# Editing an antibody Fv against a bacterial DUF6960 family protein

The target is a bacterial DUF6960 family protein, or possibly one domain of it: MNQHGCPEFRIGDRVRVVSSDRHRSPHAGTIREVVWHHKDARYNYYIEERGHKVSTRYLAVDLEPDGS

The starting Fv pairs heavy chain (HC) and light chain (LC) variable domains: VH: QVQLVQSGAEVKKPGASVKVSCKASGYTFTDYGISWVRQAPGQGIEWMGWIFTKRDSFNYAQKVQGRVTMTTDRSTSTAYMDLRSLRSDDTAVYYCARMDIGSGTGSYYYRSLDVWGQGTTVTVSS VL: DVVMTQSPLSLPVTLGQPASISCRSSQSYSGRSLLFRLNWFQQRPGQSPRRLIYKGSDRASGVPDRFSGSGSGTDFTLKISRVEAEDVGFYYCMQHLEGLYTFGGGTKVEIK

Structure prediction before any mutation:
């Protein structure tokens, strides 16, 4: 079984979405799902904000740590 | 005081192996990772890989994949880097550095290299 | 993979004058900031590297406030507001992304 390396963010991490042309809506929350995406060959992330899952699938570069 | 103390200089022939140690003190060993880099004479810094100290997680640079093994011994707070099938272009100073991986929830926050060992010179010559 | 390009390679400076070192990441994620992934290290002659800046702009403990980091997109800058004799040495940027660490090629700072 091949190892994909460690994900940059893990379940329980507090993160904030980096504002960009692609991701205009500000979100901040907790990583709740970390998924290896075979087509992308990288980890993808879903976050929970105020108890609700944000539907957007994020890459590591979409996120930065949020120390709050 | 946070410190990383590395093993002494090594002189090796091509085809041999070297194992460098990095003993940590002054902090909770399992709260941080260890990254290994090297610097050939007169050259810049080249990343070799990292290892977590709390769980079986590591990642190696492509250039040394297959020739390197990074391990830890929690009972002695020591990290090891074993480089096999040495070549003359492996001649370098090898450094360990403490990797801030974010304590608590297993976060990778602030993957910075905040404390560095003194370096270990490895010379590979025939 | 990611290539970190530093300029200049050599930076002769006059004591008391400002110095500026550039670092560029080949990683292009449109509209995304890579600043918080960027670090700066100082290596004085004969010494191990030491961290100066992490998260793009945060000074490490014990680093004088004459050092500052900034940037946007894939372009990053380390500034020394007034160079002192102890600032001689090599400076490296480093980016961490997706479990990989990439160092820039280095910039030598020396006194004219």
């Amino acid at each position: 079984m091949n190892q994909h390396g460690c994900p940059e963010f893990r379940i329980g991490d507090r993160v904030r979405v980096v504002s960009s042309d692609r991701h205009r809506s500000p979100h901040a929350g907790t990583i709740r799902e970390v998924v290896w995406h075979h087509k992308d060959a990288r980890y993808n992330y879903y976050i929970e904000e105020r108890g609700h899952k944000v539907s957007t699938r994020y890459l590591a570069v979409d996120l930065e740590p949020d120390g709050s | 005081q946070v410190q990383l103390v590395q093993s002494g200089a090594e002189v090796k022939k091509p085809g041999a192996s070297v194992k460098v140690s990095c003993k940590a003190s002054g902090y909770t060993f399992t709260d941080y990772g260890i990254s290994w880099v090297r610097q050939a004479p007169g050259q810049g810094i080249e990343w070799m890989g990292w290892i977590f100290t709390k769980r079986d997680s590591f990642n190696y640079a492509q250039k040394v994949q297959g020739r390197v093994t990074m391990t830890t011994d929690r009972s002695t707070s020591t990290a090891y880097m074993d480089l096999r099938s040495l070549r003359s272009d492996d001649t370098a100073v090898y450094y360990c550095a403490r990797m801030d991986i974010g304590s608590g929830t297993g976060s990778y926050y602030y993957r910075s290299l905040d404390v560095w060992g003194q370096g270990t010179t490895v010379t590979v010559s025939s | 993979d990611v290539v970190m390009t530093q300029s200049p390679l050599s930076l002769p400076v006059t004591l008391g004058q400002p110095a500026s070192i550039s670092c560029r990441s080949s990683q292009s994620y449109s509209g995304r900031s890579l600043l918080f992934r960027l670090n700066w290290f100082q290596q004085r002659p004969g010494q191990s590297p030491r961290r100066l800046i992490y998260k793009g702009s945060d000074r490490a403990s014990g680093v004088p406030d004459r050092f500052s980091g900034s940037g946007s997109g894939t372009d990053f800058t380390l500034k020394i507001s007034r160079v002192e004799a102890e600032d001689v040495g090599f400076y490296y940027c480093m980016q961490h992304l997706e479990g990989l660490y990439t160092f820039g090629g280095g910039t030598k700072v020396e006194i004219k």

Numbering is sequential along each chain and follows no antibody scheme. The site on the target includes a loop from Gly5 to Arg10, another from Val18 to Arg22, the strand residue Arg42, and a short helix running into a strand from Ala60 to Pro65. It mixes charged and hydrophobic side chains.

All structures and binding effects here are computer predictions, not laboratory measurements. Each mutant is compared with the parent, meaning the best design so far. The starting Fv has no reliable pose on the target.

Mutant 1. LC tyrosine 29 to tryptophan, LC leucine 34 to tryptophan and LC arginine 37 to glycine alter CDR-L1 residues with no assignable contacts. When binding is examined, the prediction is a loss relative to the parent. No dependable pose emerges, so contacts cannot explain it.

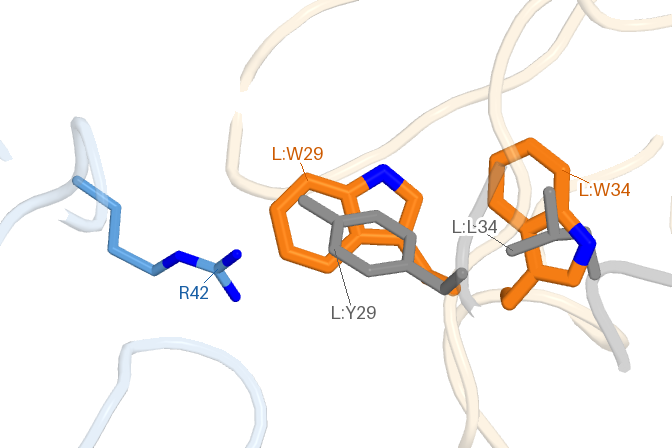
LC tyrosine 29 to tryptophan and leucine 34 to tryptophan are overlaid near target Arg42, with old side chains gray, new ones orange and target residues blue. Here and below, any dashes link polar atoms that lie close in one sampled model; the text follows the consensus of the predictions, so the two can differ.

Mutant 2. HC threonine 105 to serine and HC glycine 106 to alanine, in CDR-H3, join LC arginine 37 to alanine, again with no known partners. Carrying these edits, the modelled complex appears less stable than the parent. Its pose remains uncertain. Both mutants so far remove LC Arg37, which hints that it is useful, though neither isolates it.

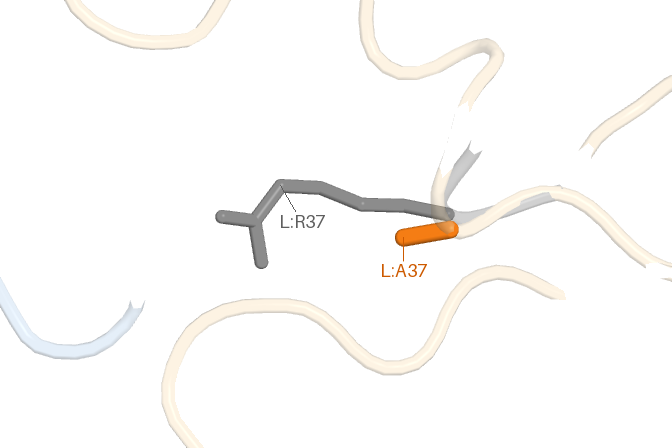
LC arginine 37 to alanine is shown in overlay, with no target residue near enough to draw.

Mutant 3. LC tyrosine 29 to arginine and LC phenylalanine 36 to histidine put more polar side chains at two positions whose contacts are unknown. Adding them is expected to make binding about the same. The Fv still cannot be placed reliably, and the starting design remains the parent.

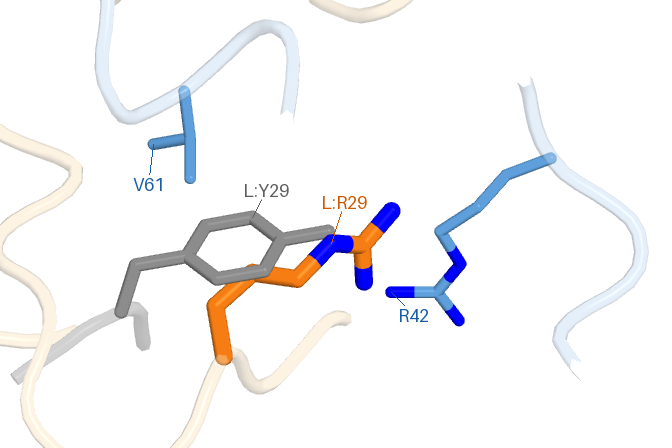
LC tyrosine 29 to arginine is shown with target Arg42 and Val61.

Mutant 4. LC tyrosine 29 to phenylalanine removes a hydroxyl, and LC serine 30 to threonine adds a methyl group, at positions with no defined contacts. The predicted result for binding is a large gain over the parent, and both edits are carried forward. A pose now emerges, with LC Phe29 nestled against target Val18, Ser20, Arg22, Val61 and Asp62. LC Thr30 rests on target Asp21 and hydrogen bonds to its side chain and backbone. The valines plausibly suit a ring with no hydroxyl to bury, while branched threonine may steady the loop, but the credit cannot be divided.

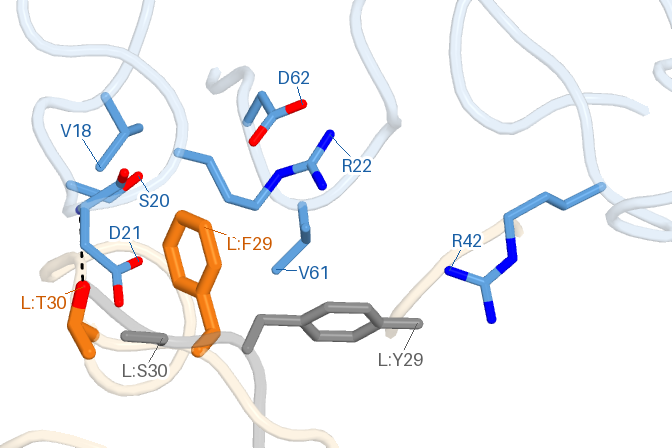
LC tyrosine 29 to phenylalanine and serine 30 to threonine are shown with target Val18, Ser20, Asp21, Arg22, Val61 and Asp62.

Mutant 5. The edits are HC glycine 106 to arginine, LC glutamate 98 to methionine and LC glycine 99 to threonine. HC Gly106 has no lasting contact, and LC Gly99 grazes target Cys6 and Glu8. LC Glu98, in CDR-L3, makes a salt bridge with target Arg42 and a backbone hydrogen bond to Glu8. The modelled complex appears far less stable than the parent and loses its defined pose. Removing the salt bridge is a likely cause, though replacing either glycine could also strain a loop.

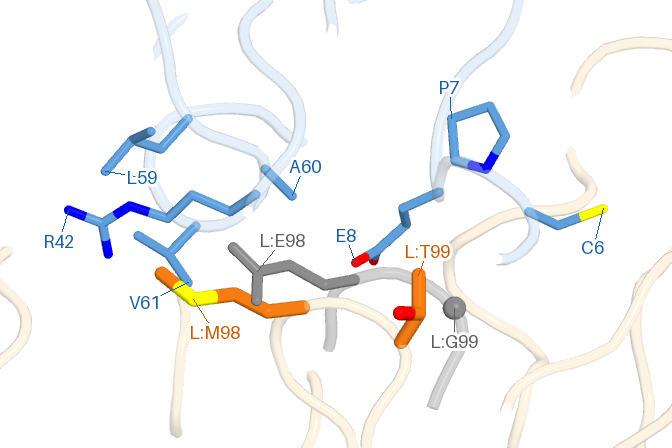
LC glutamate 98 to methionine and glycine 99 to threonine are shown with target residues including Cys6, Glu8 and Arg42.

Mutant 6. HC serine 57 to aspartate changes a CDR-H2 residue that only brushes target Cys6. Adding this edit is predicted to make binding tighter, and the mutant becomes the parent. HC Asp57 lies against Cys6 and forms a salt bridge with target Arg10. As the only edit, it owns the gain, probably through that pairing of opposite charges.

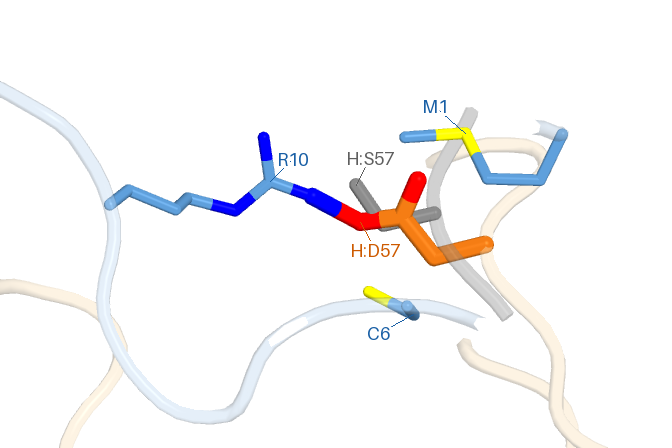
HC serine 57 to aspartate is shown with target Met1, Cys6 and Arg10.

Mutant 7. HC tyrosine 108 to lysine and HC tyrosine 110 to leucine accompany LC serine 33 to methionine. HC Tyr108 leans on target Glu8 and Pro65, while HC Tyr110 has no regular partner. LC Ser33 meets target Val18 and hydrogen bonds to the Val61 backbone. Computed binding shows a large loss relative to the parent. The pose shifts, and neither new HC residue holds the target. LC Met33 lacks the hydrogen bond and covers target Val18, Ser20, Val61 and Asp62, while LC Phe29 leaves Val18, Ser20 and Asp62 for Leu59. Methionine may be competing with the ring for one patch.

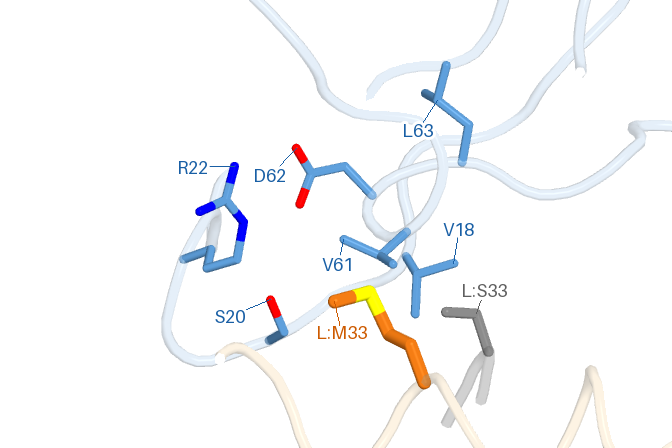
LC serine 33 to methionine is shown with target Val18, Ser20, Arg22, Val61, Asp62 and Leu63.

Mutant 8. This combines HC tyrosine 109 to leucine, LC glutamine 27 to methionine and LC phenylalanine 29 to proline. HC Tyr109 skims target Glu8, LC Gln27 skims Arg42 and Val61, and LC Phe29 fills the patch around Val18 and Val61. Carrying these edits, the predicted complex appears less stable than the parent. The leucine and methionine make only glancing contacts, LC Pro29 makes no lasting one, and LC Thr30 loses its hydrogen bonds to target Asp21. New contacts, including a salt bridge from LC Arg32 to target Asp62, apparently cannot make up for the ring.

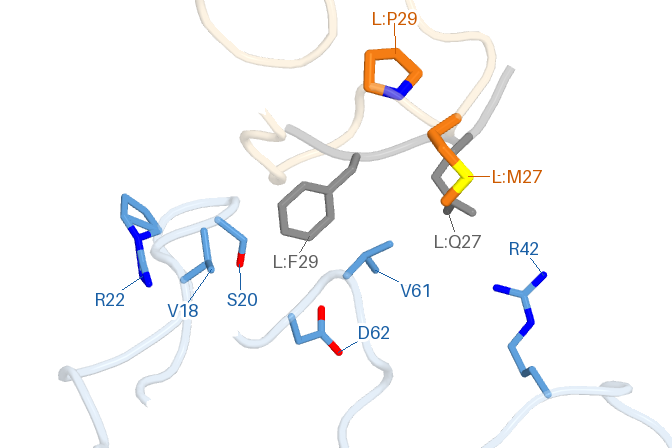
LC phenylalanine 29 to proline and glutamine 27 to methionine are shown with target Val18, Ser20, Arg22, Arg42, Val61 and Asp62.

Mutant 9. LC leucine 34 to tyrosine enlarges a side chain that sits against target Val61. Adding it is expected to make binding much weaker. LC Tyr34 still meets Val61, and LC Ser33 now presses there too, but LC Phe29 loses target Val18 and Asp62. The extra bulk may unseat the phenylalanine: a residue can keep its own contact while disturbing a neighbour's.

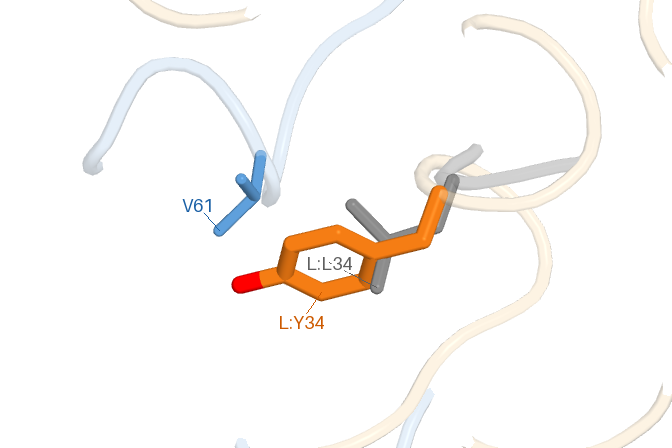
LC leucine 34 to tyrosine is shown with target Val61.

Mutant 10. HC tyrosine 108 to histidine changes the ring lying on target Glu8 and Pro65, and LC glutamate 98 to arginine reverses the charge paired with target Arg42. For binding, the prediction is a large loss relative to the parent. No trustworthy pose remains. Repulsion from Arg42 would fit, and mutant 5 also loses its pose without this glutamate, but the histidine may contribute.

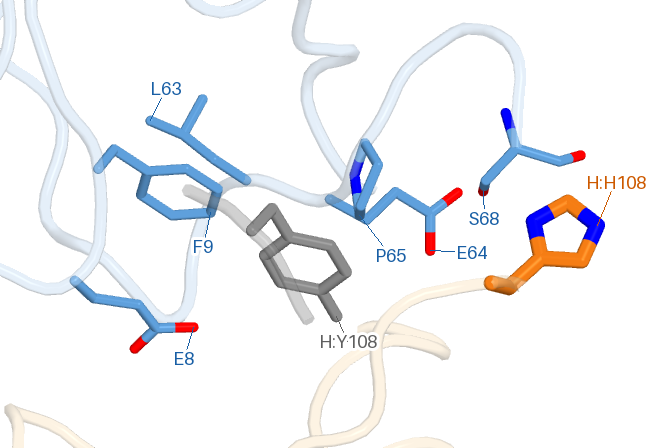
HC tyrosine 108 to histidine is overlaid near target Glu8, Phe9, Leu63, Glu64 and Pro65.

Mutant 11. HC aspartate 57 to asparagine comes with HC arginine 111 to lysine. The aspartate contacts target Cys6 and pairs with Arg10, while the arginine just reaches target Glu8. With these edits, the modelled complex appears less stable than the parent. HC Asn57 keeps Cys6 but loses the salt bridge, and HC Lys111 has no stable partner. HC Asn59 also stops resting on Cys6, although HC Tyr109 gains target Phe9. Asparagine is nearly aspartate's shape, so together with mutant 6 this suggests that charge is what matters at HC position 57.

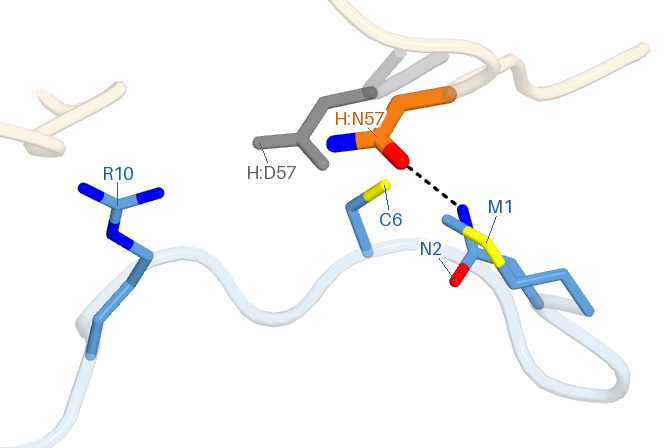
HC aspartate 57 to asparagine is shown with target Met1, Asn2, Cys6 and Arg10.

Mutant 12. LC phenylalanine 29 to methionine replaces the ring on the target's valine patch, and LC glycine 31 to lysine alters a residue lightly touching target Val18, Ser19 and Ser20. Adding the pair is predicted to weaken binding. LC Met29 keeps only Val61, LC Lys31 finds no steady partner, and the hydrogen bonds from LC Thr30 to target Asp21 disappear. A flexible chain probably fills the patch less well than a flat ring, and the loop may also need its glycine.

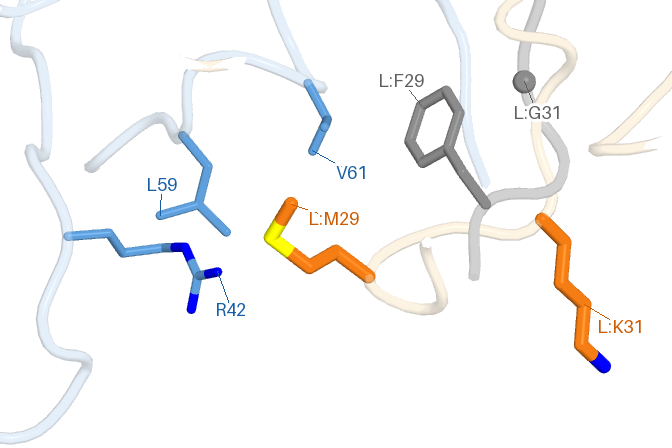
LC phenylalanine 29 to methionine and glycine 31 to lysine are overlaid near target Arg42, Leu59 and Val61.

Mutant 13. The edits are HC asparagine 59 to aspartate and LC leucine 97 to phenylalanine. HC Asn59 lies along target Gly5 and Cys6, hydrogen bonding to the Cys6 backbone, and LC Leu97 rests on target Val61. The computed result for binding is a large loss relative to the parent, and the pose becomes uncertain. Aspartate lacks the amide's hydrogen bond donor, and phenylalanine may crowd Val61, so either could be responsible.

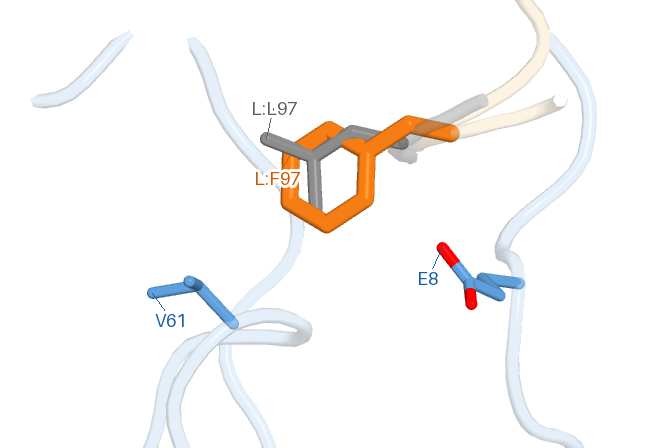
LC leucine 97 to phenylalanine is shown with target Glu8 and Val61.

Mutant 14. HC tyrosine 110 to isoleucine changes a residue with no persistent contact, and HC arginine 111 to aspartate changes one that grazes target Glu8. Carrying both, the predicted complex appears less stable than the parent. Neither new residue engages the target, though HC Thr105 reaches target Gly67. LC Phe29 loses target Arg22, and LC Thr30 its hydrogen bonds to Asp21. An acid near Glu8 may be unfavorable, but local contacts do not explain these LC changes.

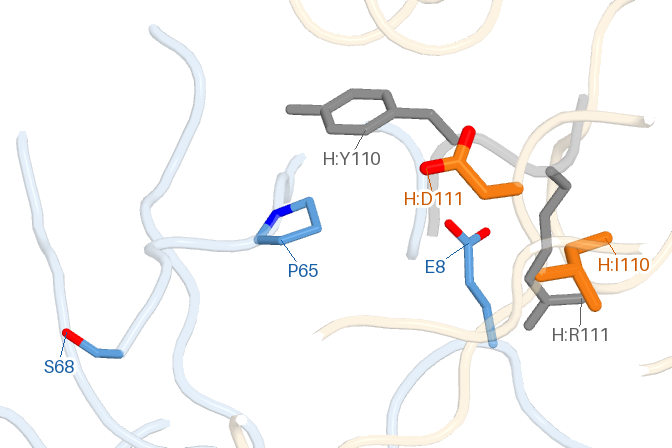
HC arginine 111 to aspartate and tyrosine 110 to isoleucine are shown with target Glu8, Pro65 and Ser68.

Mutant 15. HC phenylalanine 52 to tyrosine, HC methionine 99 to lysine and HC threonine 105 to serine all replace residues without a consistent target contact. Adding them is expected to make binding tighter, and all three are carried forward. HC Tyr52 now lies against target Arg10, HC Ser105 brushes Pro65 and Gly67, and HC Lys99 holds no contact. The unedited HC Tyr109 settles on target Glu8 and Phe9 and hydrogen bonds to Glu8. The gain may reflect both the Arg10 contact and a rearranged CDR-H3, with no single edit isolated.

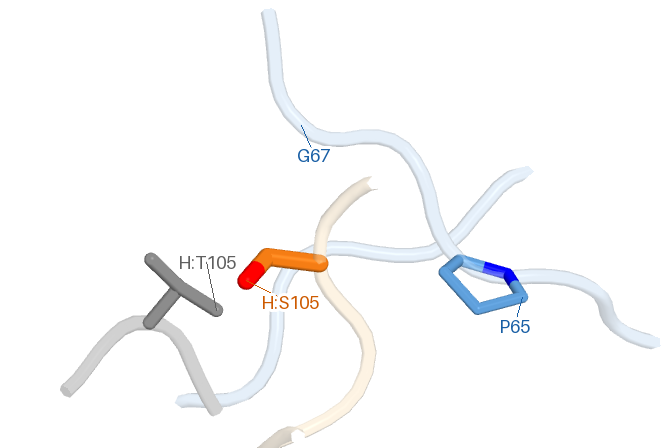
HC threonine 105 to serine is overlaid near target Pro65 and Gly67.

Mutant 16. HC serine 103 to isoleucine changes a residue just within reach of target Asp13, and LC phenylalanine 29 to valine shrinks the side chain on the valine patch. Predicted binding shows a large loss relative to the parent. The pose moves, LC Val29 retains only target Val61, LC Thr30 loses its hydrogen bonds to Asp21, and HC Tyr109 leaves Phe9. HC Ile103 reaches target Gly67 and LC Arg32 pairs with Asp62, without compensating. Valine is probably too small to span the patch.

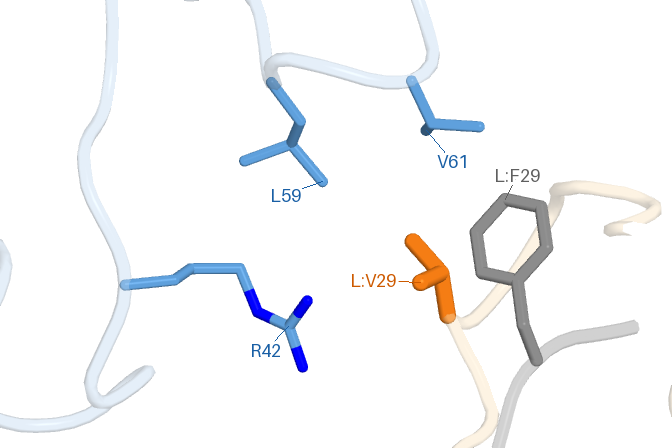
LC phenylalanine 29 to valine is overlaid near target Arg42, Leu59 and Val61.

The best design overall is mutant 15: VH: QVQLVQSGAEVKKPGASVKVSCKASGYTFTDYGISWVRQAPGQGIEWMGWIYTKRDDFNYAQKVQGRVTMTTDRSTSTAYMDLRSLRSDDTAVYYCARKDIGSGSGSYYYRSLDVWGQGTTVTVSS VL: DVVMTQSPLSLPVTLGQPASISCRSSQSFTGRSLLFRLNWFQQRPGQSPRRLIYKGSDRASGVPDRFSGSGSGTDFTLKISRVEAEDVGFYYCMQHLEGLYTFGGGTKVEIK

It differs from the start by HC Tyr52, Asp57, Lys99 and Ser105, and LC Phe29 and Thr30. It is predicted to bind far better, although confidence in its modelled interface is only moderate.

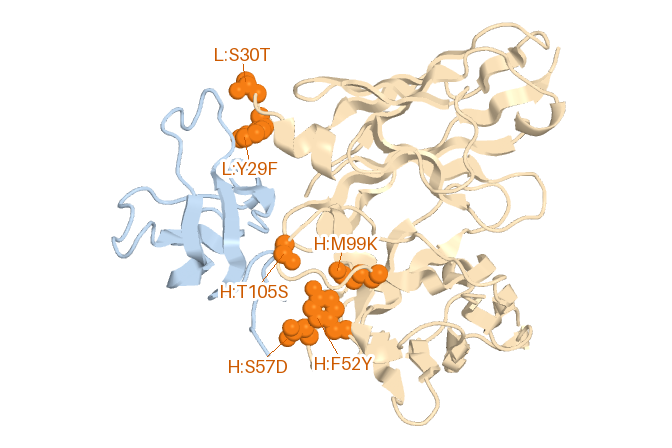
The whole final complex shows the target in pale blue and the binder in pale orange, with side chains that differ from the start as orange spheres.

On the light chain, the predictions favor phenylalanine at position 29 across target Val18 and Val61, with Thr30 hydrogen bonding to target Asp21. Around them they favor a small polar residue at LC 33 and leucines at LC 34 and 97. Charges are matched as well: LC Glu98 pairs with target Arg42, LC Arg37 with Glu8, and LC Arg32 with Glu64.

On the heavy chain, they favor an acid at position 57 facing target Arg10, with HC Tyr52 alongside and an amide at HC 59 for the target's Cys6 backbone. Tyrosines in CDR-H3 cover target Glu8, Phe9 and Pro65.

The predictions argue against removing the ring at LC 29, adding bulk near target Val61, and neutralizing or reversing the acids that face target arginines. Only HC 57 and LC 34 are tested by single edits, so the other preferences are inferred from combined edits and modelled contacts.